Interviewer: The target is a PRC-barrel domain containing protein from Halosimplex: MLDDPNWQEYLGVRVRDRGKPVGTVVDFDADRAAFYLEPSPEIDENTWDGLGWGDRADYDRNWEDVDYDRWRDGESDLPVDYDEWPCTLPNARLEESEDGEELRLVSAT

The starting antibody Fv, with heavy (H:) and light (L:) chains each numbered sequentially, is: VH: QVQLVQSGAEVKKPGASVKVSCKAFGYTFTRHFIHWVRQAPGQGLEWVGWILPFIGRTNYAQKFQGRVTMTRDTSISTAYMELSRLRSDDTAVYYCARQHLAYRTLDIWGQGTMVTVSS VL: DIQMTQSPSSVSASVGDRVTIACRASESVEYYLNWYQQRPGKAPQLLIYAIKRLQSGVPSRFSGSGSGTDFTLTINSLQPEDFATYYCQQGDSYPWTFGGGTKLEIK

Backbone model:
Amino acid sequence: MLDDPNWQEYLGVRVRDRGKPVGTVVDFDADRAAFYLEPSPEIDENTWDGLGWGDRADYDRNWEDVDYDRWRDGESDLPVDYDEWPCTLPNARLEESEDGEELRLVSAT
Amino acid sequence: QVQLVQSGAEVKKPGASVKVSCKAFGYTFTRHFIHWVRQAPGQGLEWVGWILPFIGRTNYAQKFQGRVTMTRDTSISTAYMELSRLRSDDTAVYYCARQHLAYRTLDIWGQGTMVTVSS
Amino acid sequence: DIQMTQSPSSVSASVGDRVTIACRASESVEYYLNWYQQRPGKAPQLLIYAIKRLQSGVPSRFSGSGSGTDFTLTINSLQPEDFATYYCQQGDSYPWTFGGGTKLEIK
Repeated sequence: MLDDPNWQEYLGVRVRDRGKPVGTVVDFDADRAAFYLEPSPEIDENTWDGLGWGDRADYDRNWEDVDYDRWRDGESDLPVDYDEWPCTLPNARLEESEDGEELRLVSAT
Repeated sequence: QVQLVQSGAEVKKPGASVKVSCKAFGYTFTRHFIHWVRQAPGQGLEWVGWILPFIGRTNYAQKFQGRVTMTRDTSISTAYMELSRLRSDDTAVYYCARQHLAYRTLDIWGQGTMVTVSS
Repeated sequence: DIQMTQSPSSVSASVGDRVTIACRASESVEYYLNWYQQRPGKAPQLLIYAIKRLQSGVPSRFSGSGSGTDFTLTINSLQPEDFATYYCQQGDSYPWTFGGGTKLEIK
């Protein structure tokens, strides 16, 4: 399902938007052209709201303690519905830094 | 259960090489960086480097550049670290550790492999 | 390289005590500050990540705090199983670096 051959090089790589923390790449959905992120603990409210990830309090209540990898593998108590992961970047352009150690969010549609 | 199991203790002479293996169980091996960290007797922890098993990309601490090679065999979910031109101050326990997918932290550690370098 | 300085290098305390271990980074490590516990003869184990998040299975008597360059691990109500060496570690920049360790001895 998640079949973009370049996205796996981004696994575990942090994402920033104009120097501000966003999150870390944990998956990609080719059908939606969307990167899935674990959000940064230091993401500010304006960045969160600008990404359209919904109510921060709902995320904190339902998702903050959910390890993406275990959830996706069916090892959490929560049912796996892949479309329910809250933190995504649909149709985003990500640019590697010169050293390849982080990604810059260039645009999101 | 998620775990990393390492190869057994090694005794080597100065100038030799050692290759330590680290087999992963219970998770998708290719999704996580594997780090190597060493600890000399009675000392603290020292980062050696990492490998990303999906593509085999590596990053080594400068101290080990030119002497260390990290590889993997994805068909058996195993990472390897080879250290060459051994000297007595390479005597240490060598750990492999898995990086959490989202956080830059080492959430699962192997049991360690003692490498002793003596003449 | 980011230098991580831990203090104290060792501490003796009694069961029930509160113990505080400090870690200072030579430059900001953002939230990439982790703590590991290493019991004698064992591999390190992740204790706290992202400054203050407890790893699964870690008792709530452990807590982390701090920001930027100054970080603290606190153990409330020390238990006999807590004697170990504790390491802070930064994951912001390569090479990843560890503090020198704090050996906690229980009287």

Designer: Every structure and every effect on binding here comes from computation, not measurement.

Interviewer: What does H:p.Thr28Asn do to affinity for the target?

Designer: It lowers predicted affinity sharply. H:Thr28, in CDR-H1, has no lasting contact with the target, and the asparagine variant cannot be placed reliably, so the contacts don't explain the loss.

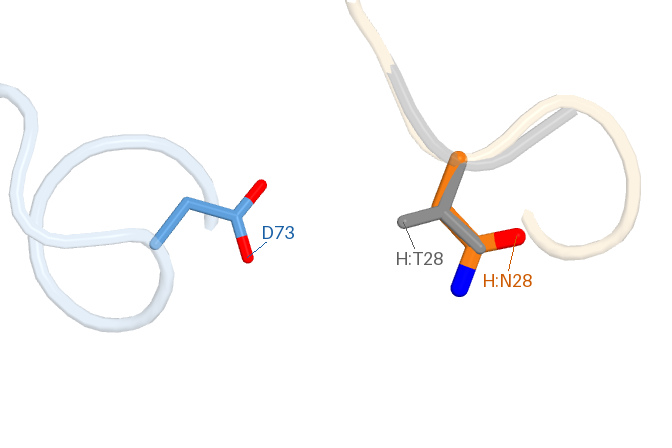
H:p.Thr28Asn overlaid on the starting pose near target Asp73, with the old side chain gray, the new one orange and target residues blue. In every panel, a dashed line is a polar contact in that particular model; the text goes by what most predictions agree on, which may be fewer bonds.

Interviewer: Would H:p.Leu101Val be preferred over the incumbent?

Designer: No, the incumbent is predicted to bind far better. H:Leu101, in CDR-H3, rests against target Val26 and Asp69; with valine, no dependable complex emerges. Valine is also hydrophobic, but it is shorter and branches nearer the backbone, so shape may matter here.

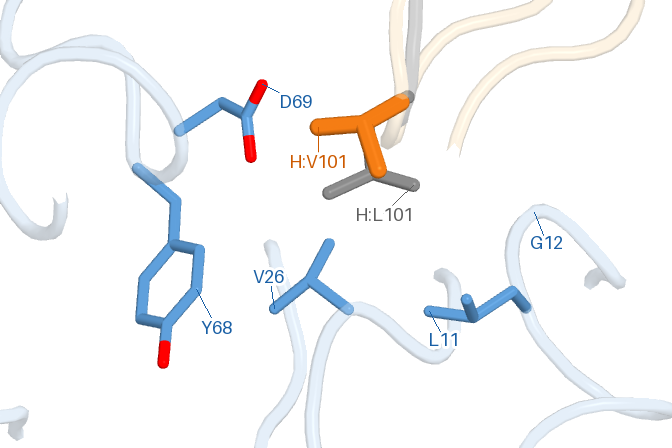
H:p.Leu101Val overlaid on the incumbent's pose, among target Leu11, Gly12, Val26 and Asp69.

Interviewer: What happens to binding with H:p.Arg57His + H:p.Leu101Asn?

Designer: It is expected to fall steeply. H:Arg57, in CDR-H2, only grazes target Glu9, Glu96 and Gly100, while the other edit puts a polar amide where leucine meets target Val26. Losing that hydrophobic contact is a plausible cause, but the variant's pose is uncertain and either edit could contribute.

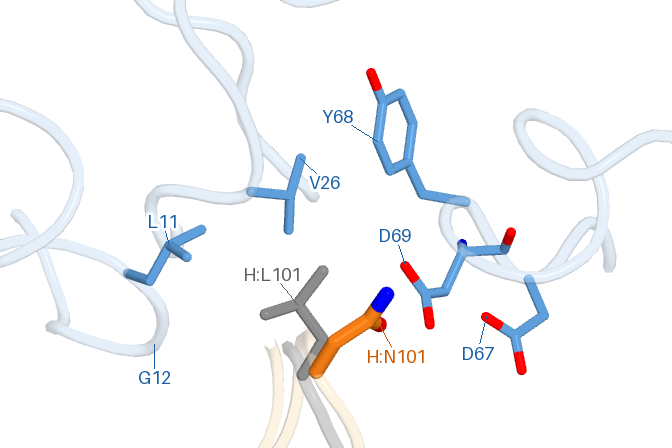
H:p.Leu101Asn overlaid on the incumbent's pose, among target Leu11, Gly12, Val26 and Asp69.

Interviewer: Any binding penalty from H:p.Phe54Val?

Designer: None; it's a predicted bonus, and this variant becomes the incumbent. In CDR-H2, phenylalanine leans on target Gln8, whereas valine just brushes target Gln8 and Leu11. Elsewhere, L:Tyr94 loses its packing against target Glu101. Lighter contact doesn't readily explain a gain, though a smaller side chain may let the loop settle more comfortably.

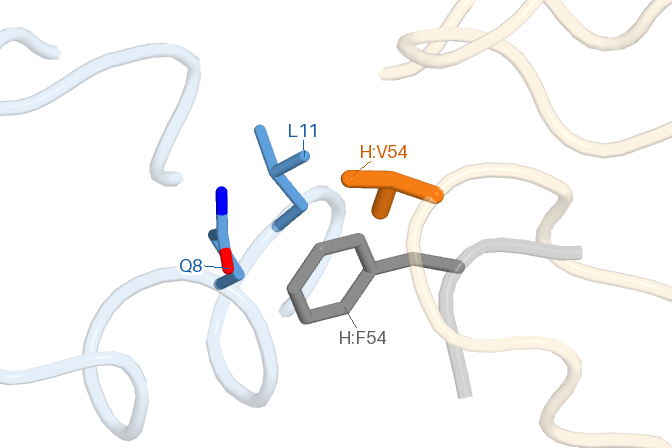
H:p.Phe54Val beside target Gln8 and Leu11.

Interviewer: I only have budget for variants that improve binding. Does H:p.Thr105Ala + L:p.Tyr94Asn qualify?

Designer: It doesn't; computed binding goes down. Heavy position 105, in CDR-H3, makes no stable contact either way. In CDR-L3, L:Asn94 replaces a faint touch on target Glu101 with backbone and side-chain hydrogen bonds.

The pose also shifts. H:Arg57 and H:Arg104 gain salt bridges to target Glu96 and Glu101 respectively, and H:Arg31 meets target Leu11 and escapes the like charge of target Arg72. However, H:His100 loses its hydrogen bond to target Asp67. Attractive new contacts need not add up to a better interface.

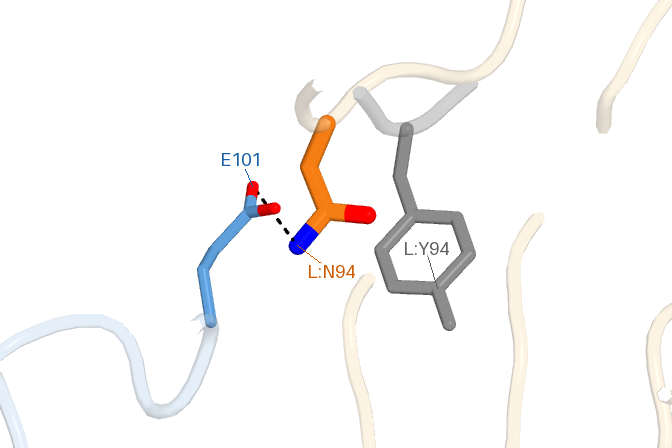
L:p.Tyr94Asn beside target Glu101.

Interviewer: How does H:p.Leu101Gly affect affinity?

Designer: It lowers the modelled affinity. In this incumbent, leucine covers target Leu11, Gly12 and Val26. Glycine has no side chain and only skims target Glu38 and Asp69, which probably leaves that hydrophobic patch uncovered.

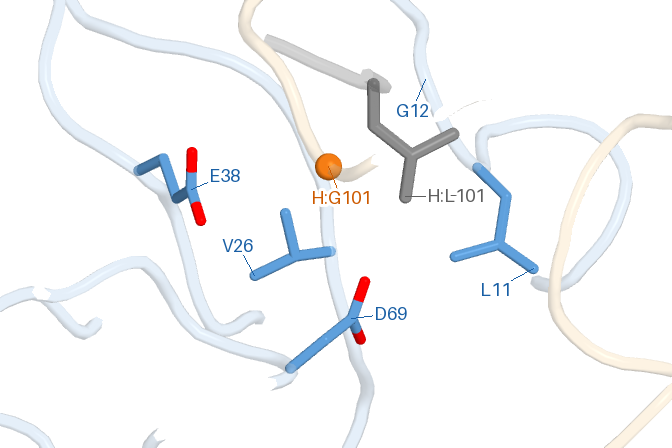
H:p.Leu101Gly with target Leu11, Gly12, Val26, Glu38 and Asp69.

Interviewer: Would you take H:p.Tyr103Ala + L:p.Tyr32Trp + L:p.Arg53Gly over the incumbent?

Designer: No, predicted binding is far weaker. H:Tyr103, in CDR-H3, lies against target Pro41, which L:Arg53 in CDR-L2 also grazes. L:Tyr32, in CDR-L1, packs against target Arg14 and hydrogen-bonds to it. Alanine removes a ring suited to proline, and tryptophan trades a hydroxyl for bulk. The variant has no trustworthy pose, and no single edit can be blamed.

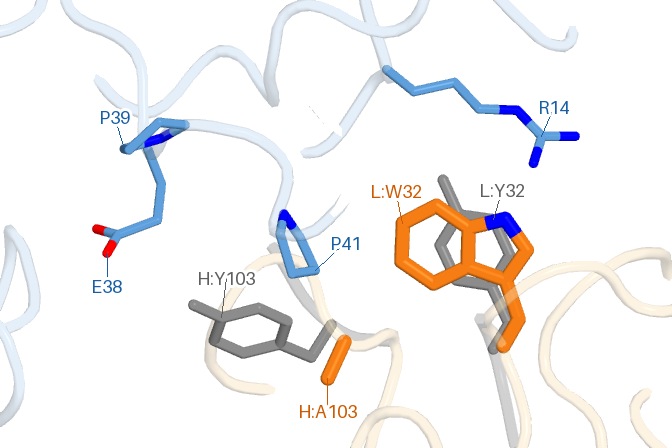
H:p.Tyr103Ala + L:p.Tyr32Trp overlaid on the incumbent's pose, with target Arg14, Glu38, Pro39 and Pro41.

Interviewer: What becomes of binding with H:p.Arg31Lys + H:p.Arg104Asp + L:p.Tyr31His?

Designer: It is expected to go down. In CDR-H3, H:Asp104 turns a like-charge encounter with target Arg14 into a salt bridge, and the L:Gly91 backbone gains a hydrogen bond to that arginine. Both look favorable.

But H:Arg31, in CDR-H1, hydrogen-bonds to the target's Val26 backbone, forms salt bridges with its Asp27 and Asp69, and packs against its Arg72. Lysine keeps only the Asp27 bridge and the like charge near Arg72. In CDR-L1, L:His31 retains the tyrosine's contact with target Pro41 but not Glu42. These losses may outweigh the improved charge pairing.

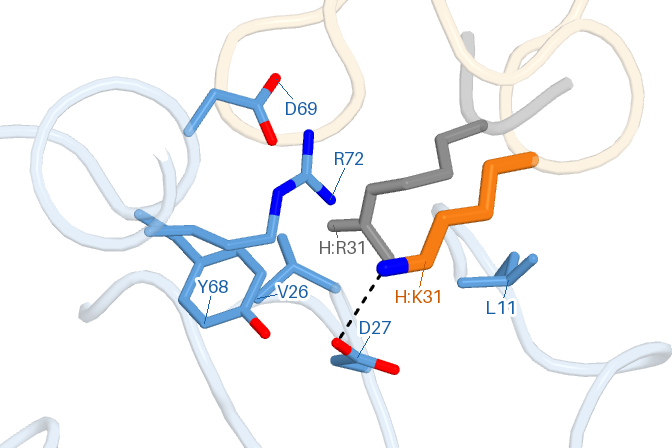
H:p.Arg31Lys with target Val26, Asp27, Asp69 and Arg72.

Interviewer: Does H:p.Phe33Tyr + H:p.Arg104Asn + L:p.Tyr49Glu carry a binding penalty?

Designer: No, predicted binding improves, and all three edits carry forward. H:Phe33, in CDR-H1, only brushes target Leu11 and Gly12; tyrosine, with its added hydroxyl, hydrogen-bonds to that leucine's backbone and packs against the residue. Neutral H:Asn104 lightly touches target Gly12 and removes the positive charge near target Arg14. Light framework position 49 has no persistent contact before or after. The new bond and reduced repulsion could both help, but neither is isolated.

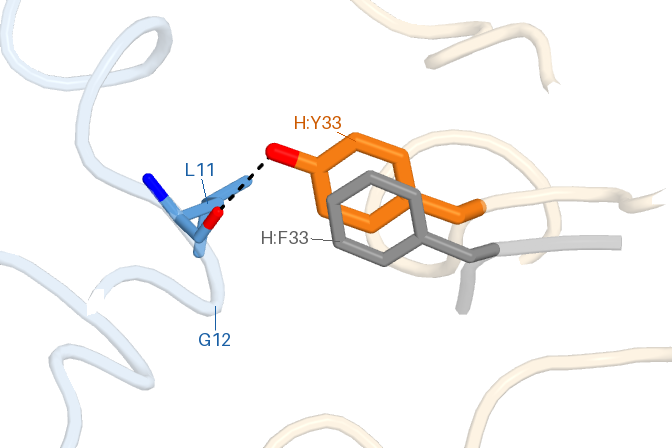
H:p.Phe33Tyr beside target Leu11 and Gly12.

Interviewer: If I pay only for improved binding, does L:p.Ser93Arg qualify?

Designer: It doesn't; computed binding is about flat, so serine stays. Either residue at this CDR-L3 position merely grazes target Glu101, and arginine forms no salt bridge despite the opposite charges. H:Tyr103 gains a hydrogen bond to target Glu38, with no evident net benefit.

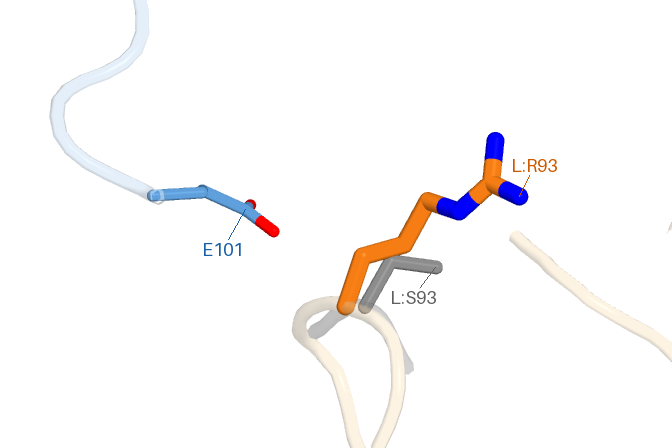
L:p.Ser93Arg beside target Glu101.

Interviewer: What does H:p.His100Lys + H:p.Leu101His do to affinity?

Designer: It lowers predicted affinity greatly. In CDR-H3, H:His100 at this stage only skims target Asp67 and Asp69, while lysine packs against the latter and forms a salt bridge with it. Next door, leucine's contacts with target Gly12 and Val26 give way to histidine's with target Leu11, Gly12 and Arg72.

H:Leu52 picks up target Glu9, but H:Tyr33 loses its bond and packing with target Leu11, and H:Ile55 comes off target Gln8. The salt bridge apparently cannot repay the disturbed fit.

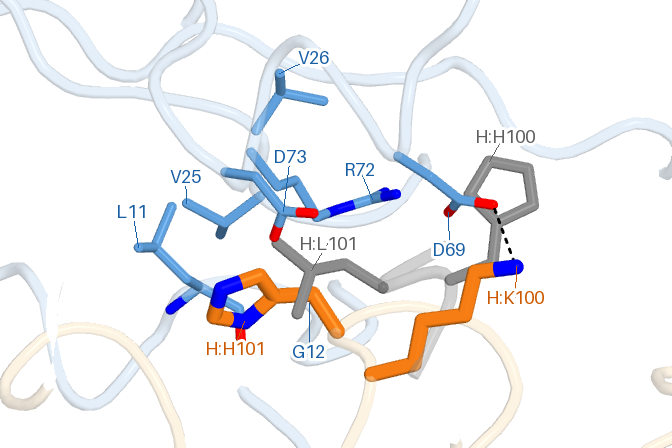
H:p.His100Lys + H:p.Leu101His with target Leu11, Gly12, Val26, Asp69 and Arg72.

Interviewer: Is H:p.Ile55Ser + H:p.Leu101Met preferable to the incumbent?

Designer: No, the incumbent binds far better in the prediction. H:Ile55, in CDR-H2, rests on target Gln8 and Glu9, and the small, polar serine holds neither. Methionine meets target Leu11 and Gly12 but gives up target Val26. Either loss of packing could matter.

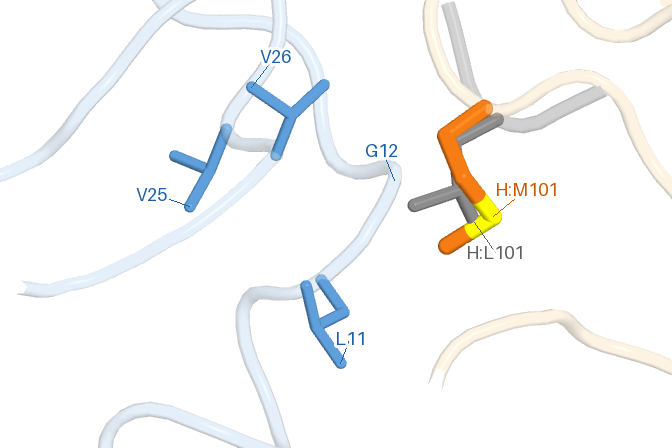
H:p.Leu101Met with target Leu11, Gly12, Val25 and Val26.

Interviewer: What happens to binding in the H:p.Val54Asp variant?

Designer: It is expected to drop. Valine by now sits against target Gln8, and aspartate exchanges that packing for a hydrogen bond to the same residue. The bond may not cover the cost of drawing a carboxylate out of water, especially against such an acidic target.

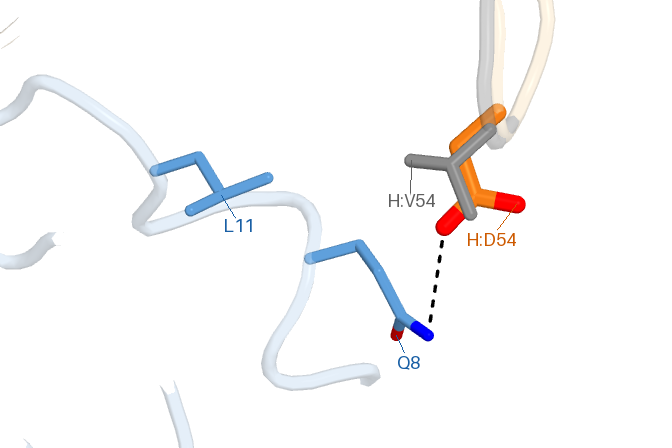
H:p.Val54Asp beside target Gln8 and Leu11.

Interviewer: Any cost to binding from H:p.Ile55Thr + L:p.Arg53Tyr?

Designer: Yes, a large predicted penalty. H:Ile55 lies against target Gln8 and Glu9, while L:Arg53 now just reaches target Asp67. Threonine keeps isoleucine's branching but offers less nonpolar surface, and tyrosine removes a positive charge near an acid. Both explanations are tentative, since the variant has no reliable placement.

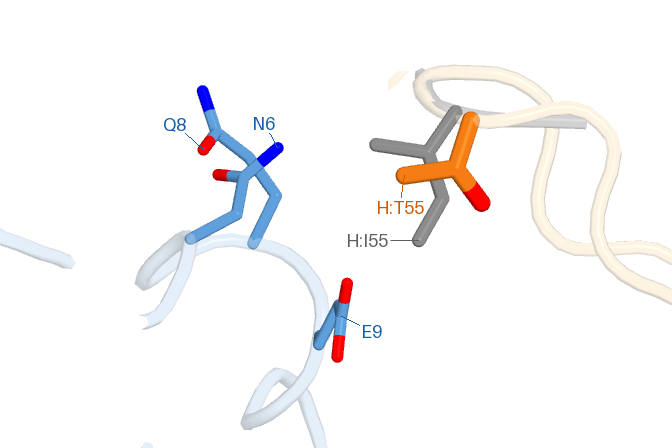
H:p.Ile55Thr overlaid on the incumbent's pose, near target Asn6, Gln8 and Glu9.

Interviewer: Does H:p.Thr28Asp + H:p.Leu52Asn + H:p.Val54Leu earn a place in my budget?

Designer: It doesn't; modelled binding falls a long way. H:Thr28 still has no regular contact, whereas H:Leu52 and H:Val54, in CDR-H2, meet target Leu11 and Gln8 respectively. The edits add a negative charge, make a hydrophobic contact residue polar and enlarge the valine. Their effects can't be separated, and the resulting pose is uncertain.

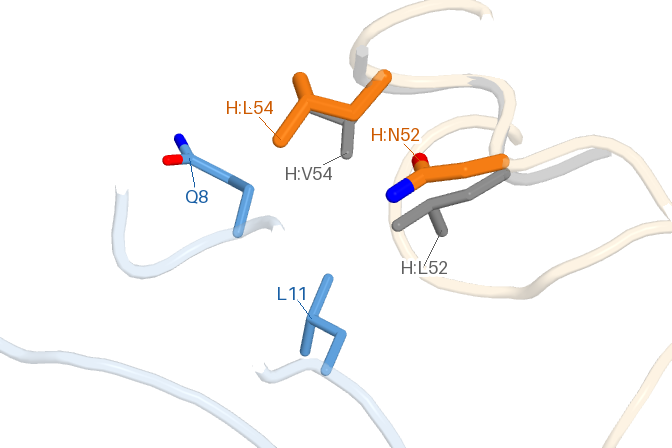
H:p.Leu52Asn + H:p.Val54Leu overlaid on the incumbent's pose, near target Gln8 and Leu11.

Interviewer: How does affinity respond to H:p.Leu52Asn + L:p.Trp96Phe?

Designer: Predicted affinity drops sharply, and no convincing complex emerges. Asparagine is probably a poor substitute for leucine against target Leu11. L:Trp96, in CDR-L3, has no sustained target contact, but shrinking it could alter how the loops support one another.

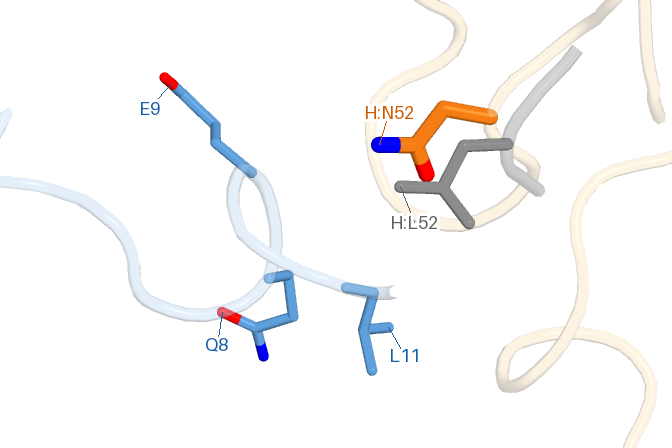
H:p.Leu52Asn overlaid on the incumbent's pose, near target Gln8, Glu9 and Leu11.

Interviewer: Would H:p.Thr105Ala + L:p.Tyr94Asn, made on the present incumbent, be preferred over it?

Designer: Yes, it is predicted to bind better, and both edits are kept. Heavy position 105 again makes no stable contact. L:Tyr94 has none here either, while asparagine makes a backbone hydrogen bond to target Glu101. H:Ala102 trades its backbone bond to target Thr24 for packing, and H:Tyr33 stops packing against target Leu11 but keeps its hydrogen bond.

The same pair is unfavorable before H:p.Phe33Tyr + H:p.Arg104Asn + L:p.Tyr49Glu, where it shifts the pose. Its value evidently depends on the surrounding sequence.

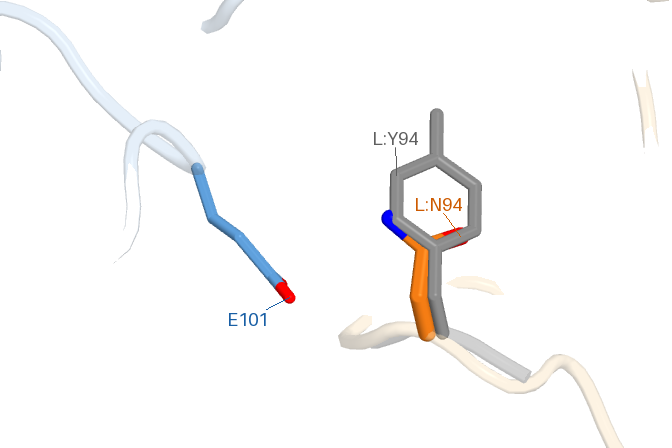
L:p.Tyr94Asn with target Glu101.

Interviewer: Which design comes out best overall?

Designer: That last variant, which is predicted to bind far better than the start. It carries H:p.Phe33Tyr + H:p.Phe54Val + H:p.Arg104Asn + H:p.Thr105Ala + L:p.Tyr49Glu + L:p.Tyr94Asn, and its interface is modelled with confidence.

Its sequence is: VH: QVQLVQSGAEVKKPGASVKVSCKAFGYTFTRHYIHWVRQAPGQGLEWVGWILPVIGRTNYAQKFQGRVTMTRDTSISTAYMELSRLRSDDTAVYYCARQHLAYNALDIWGQGTMVTVSS VL: DIQMTQSPSSVSASVGDRVTIACRASESVEYYLNWYQQRPGKAPQLLIEAIKRLQSGVPSRFSGSGSGTDFTLTINSLQPEDFATYYCQQGDSNPWTFGGGTKLEIK

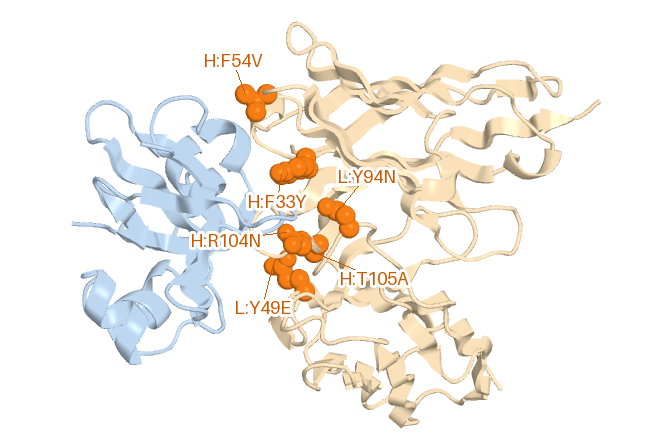
The whole final complex, with the target pale blue, the binder pale orange and side chains that differ from the start as orange spheres.

Interviewer: So what does this target want from a binder?

Designer: The predictions favor well-fitted hydrophobic side chains, with H:Leu101 over target Leu11, Gly12 and Val26, H:Leu52 against target Leu11, and H:Ile55 on target Gln8 and Glu9. At heavy position 54, beside target Gln8, compact valine beats both phenylalanine and aspartate. Single edits support the choices at 54 and 101; the others rest on combinations.

Around that patch, they favor matched polar partners. H:Arg31 engages the target's Val26 backbone and Asp27, H:Tyr33 bonds to its Leu11 backbone, and H:His32 and H:His100 bond to its Asp69 and Asp67. Acidic L:Glu30 and L:Asp92 pair with target Arg14, the glutamate also reaching target Arg16, while heavy position 104 is neutral. H:Tyr103 and L:Tyr31 lay aromatic rings against target Pro41, and L:Tyr32 does so against target Arg14. L:Asn94, reaching target Glu101, is favored together with H:Ala105 only in the later background.

The predictions argue against replacing H:Leu101, putting polar residues at heavy positions 52, 54 or 55, or assuming that a residue without contacts, such as H:Thr28, is free to change. They also caution against judging a variant by a new salt bridge or hydrogen bond without checking what packing it gives up.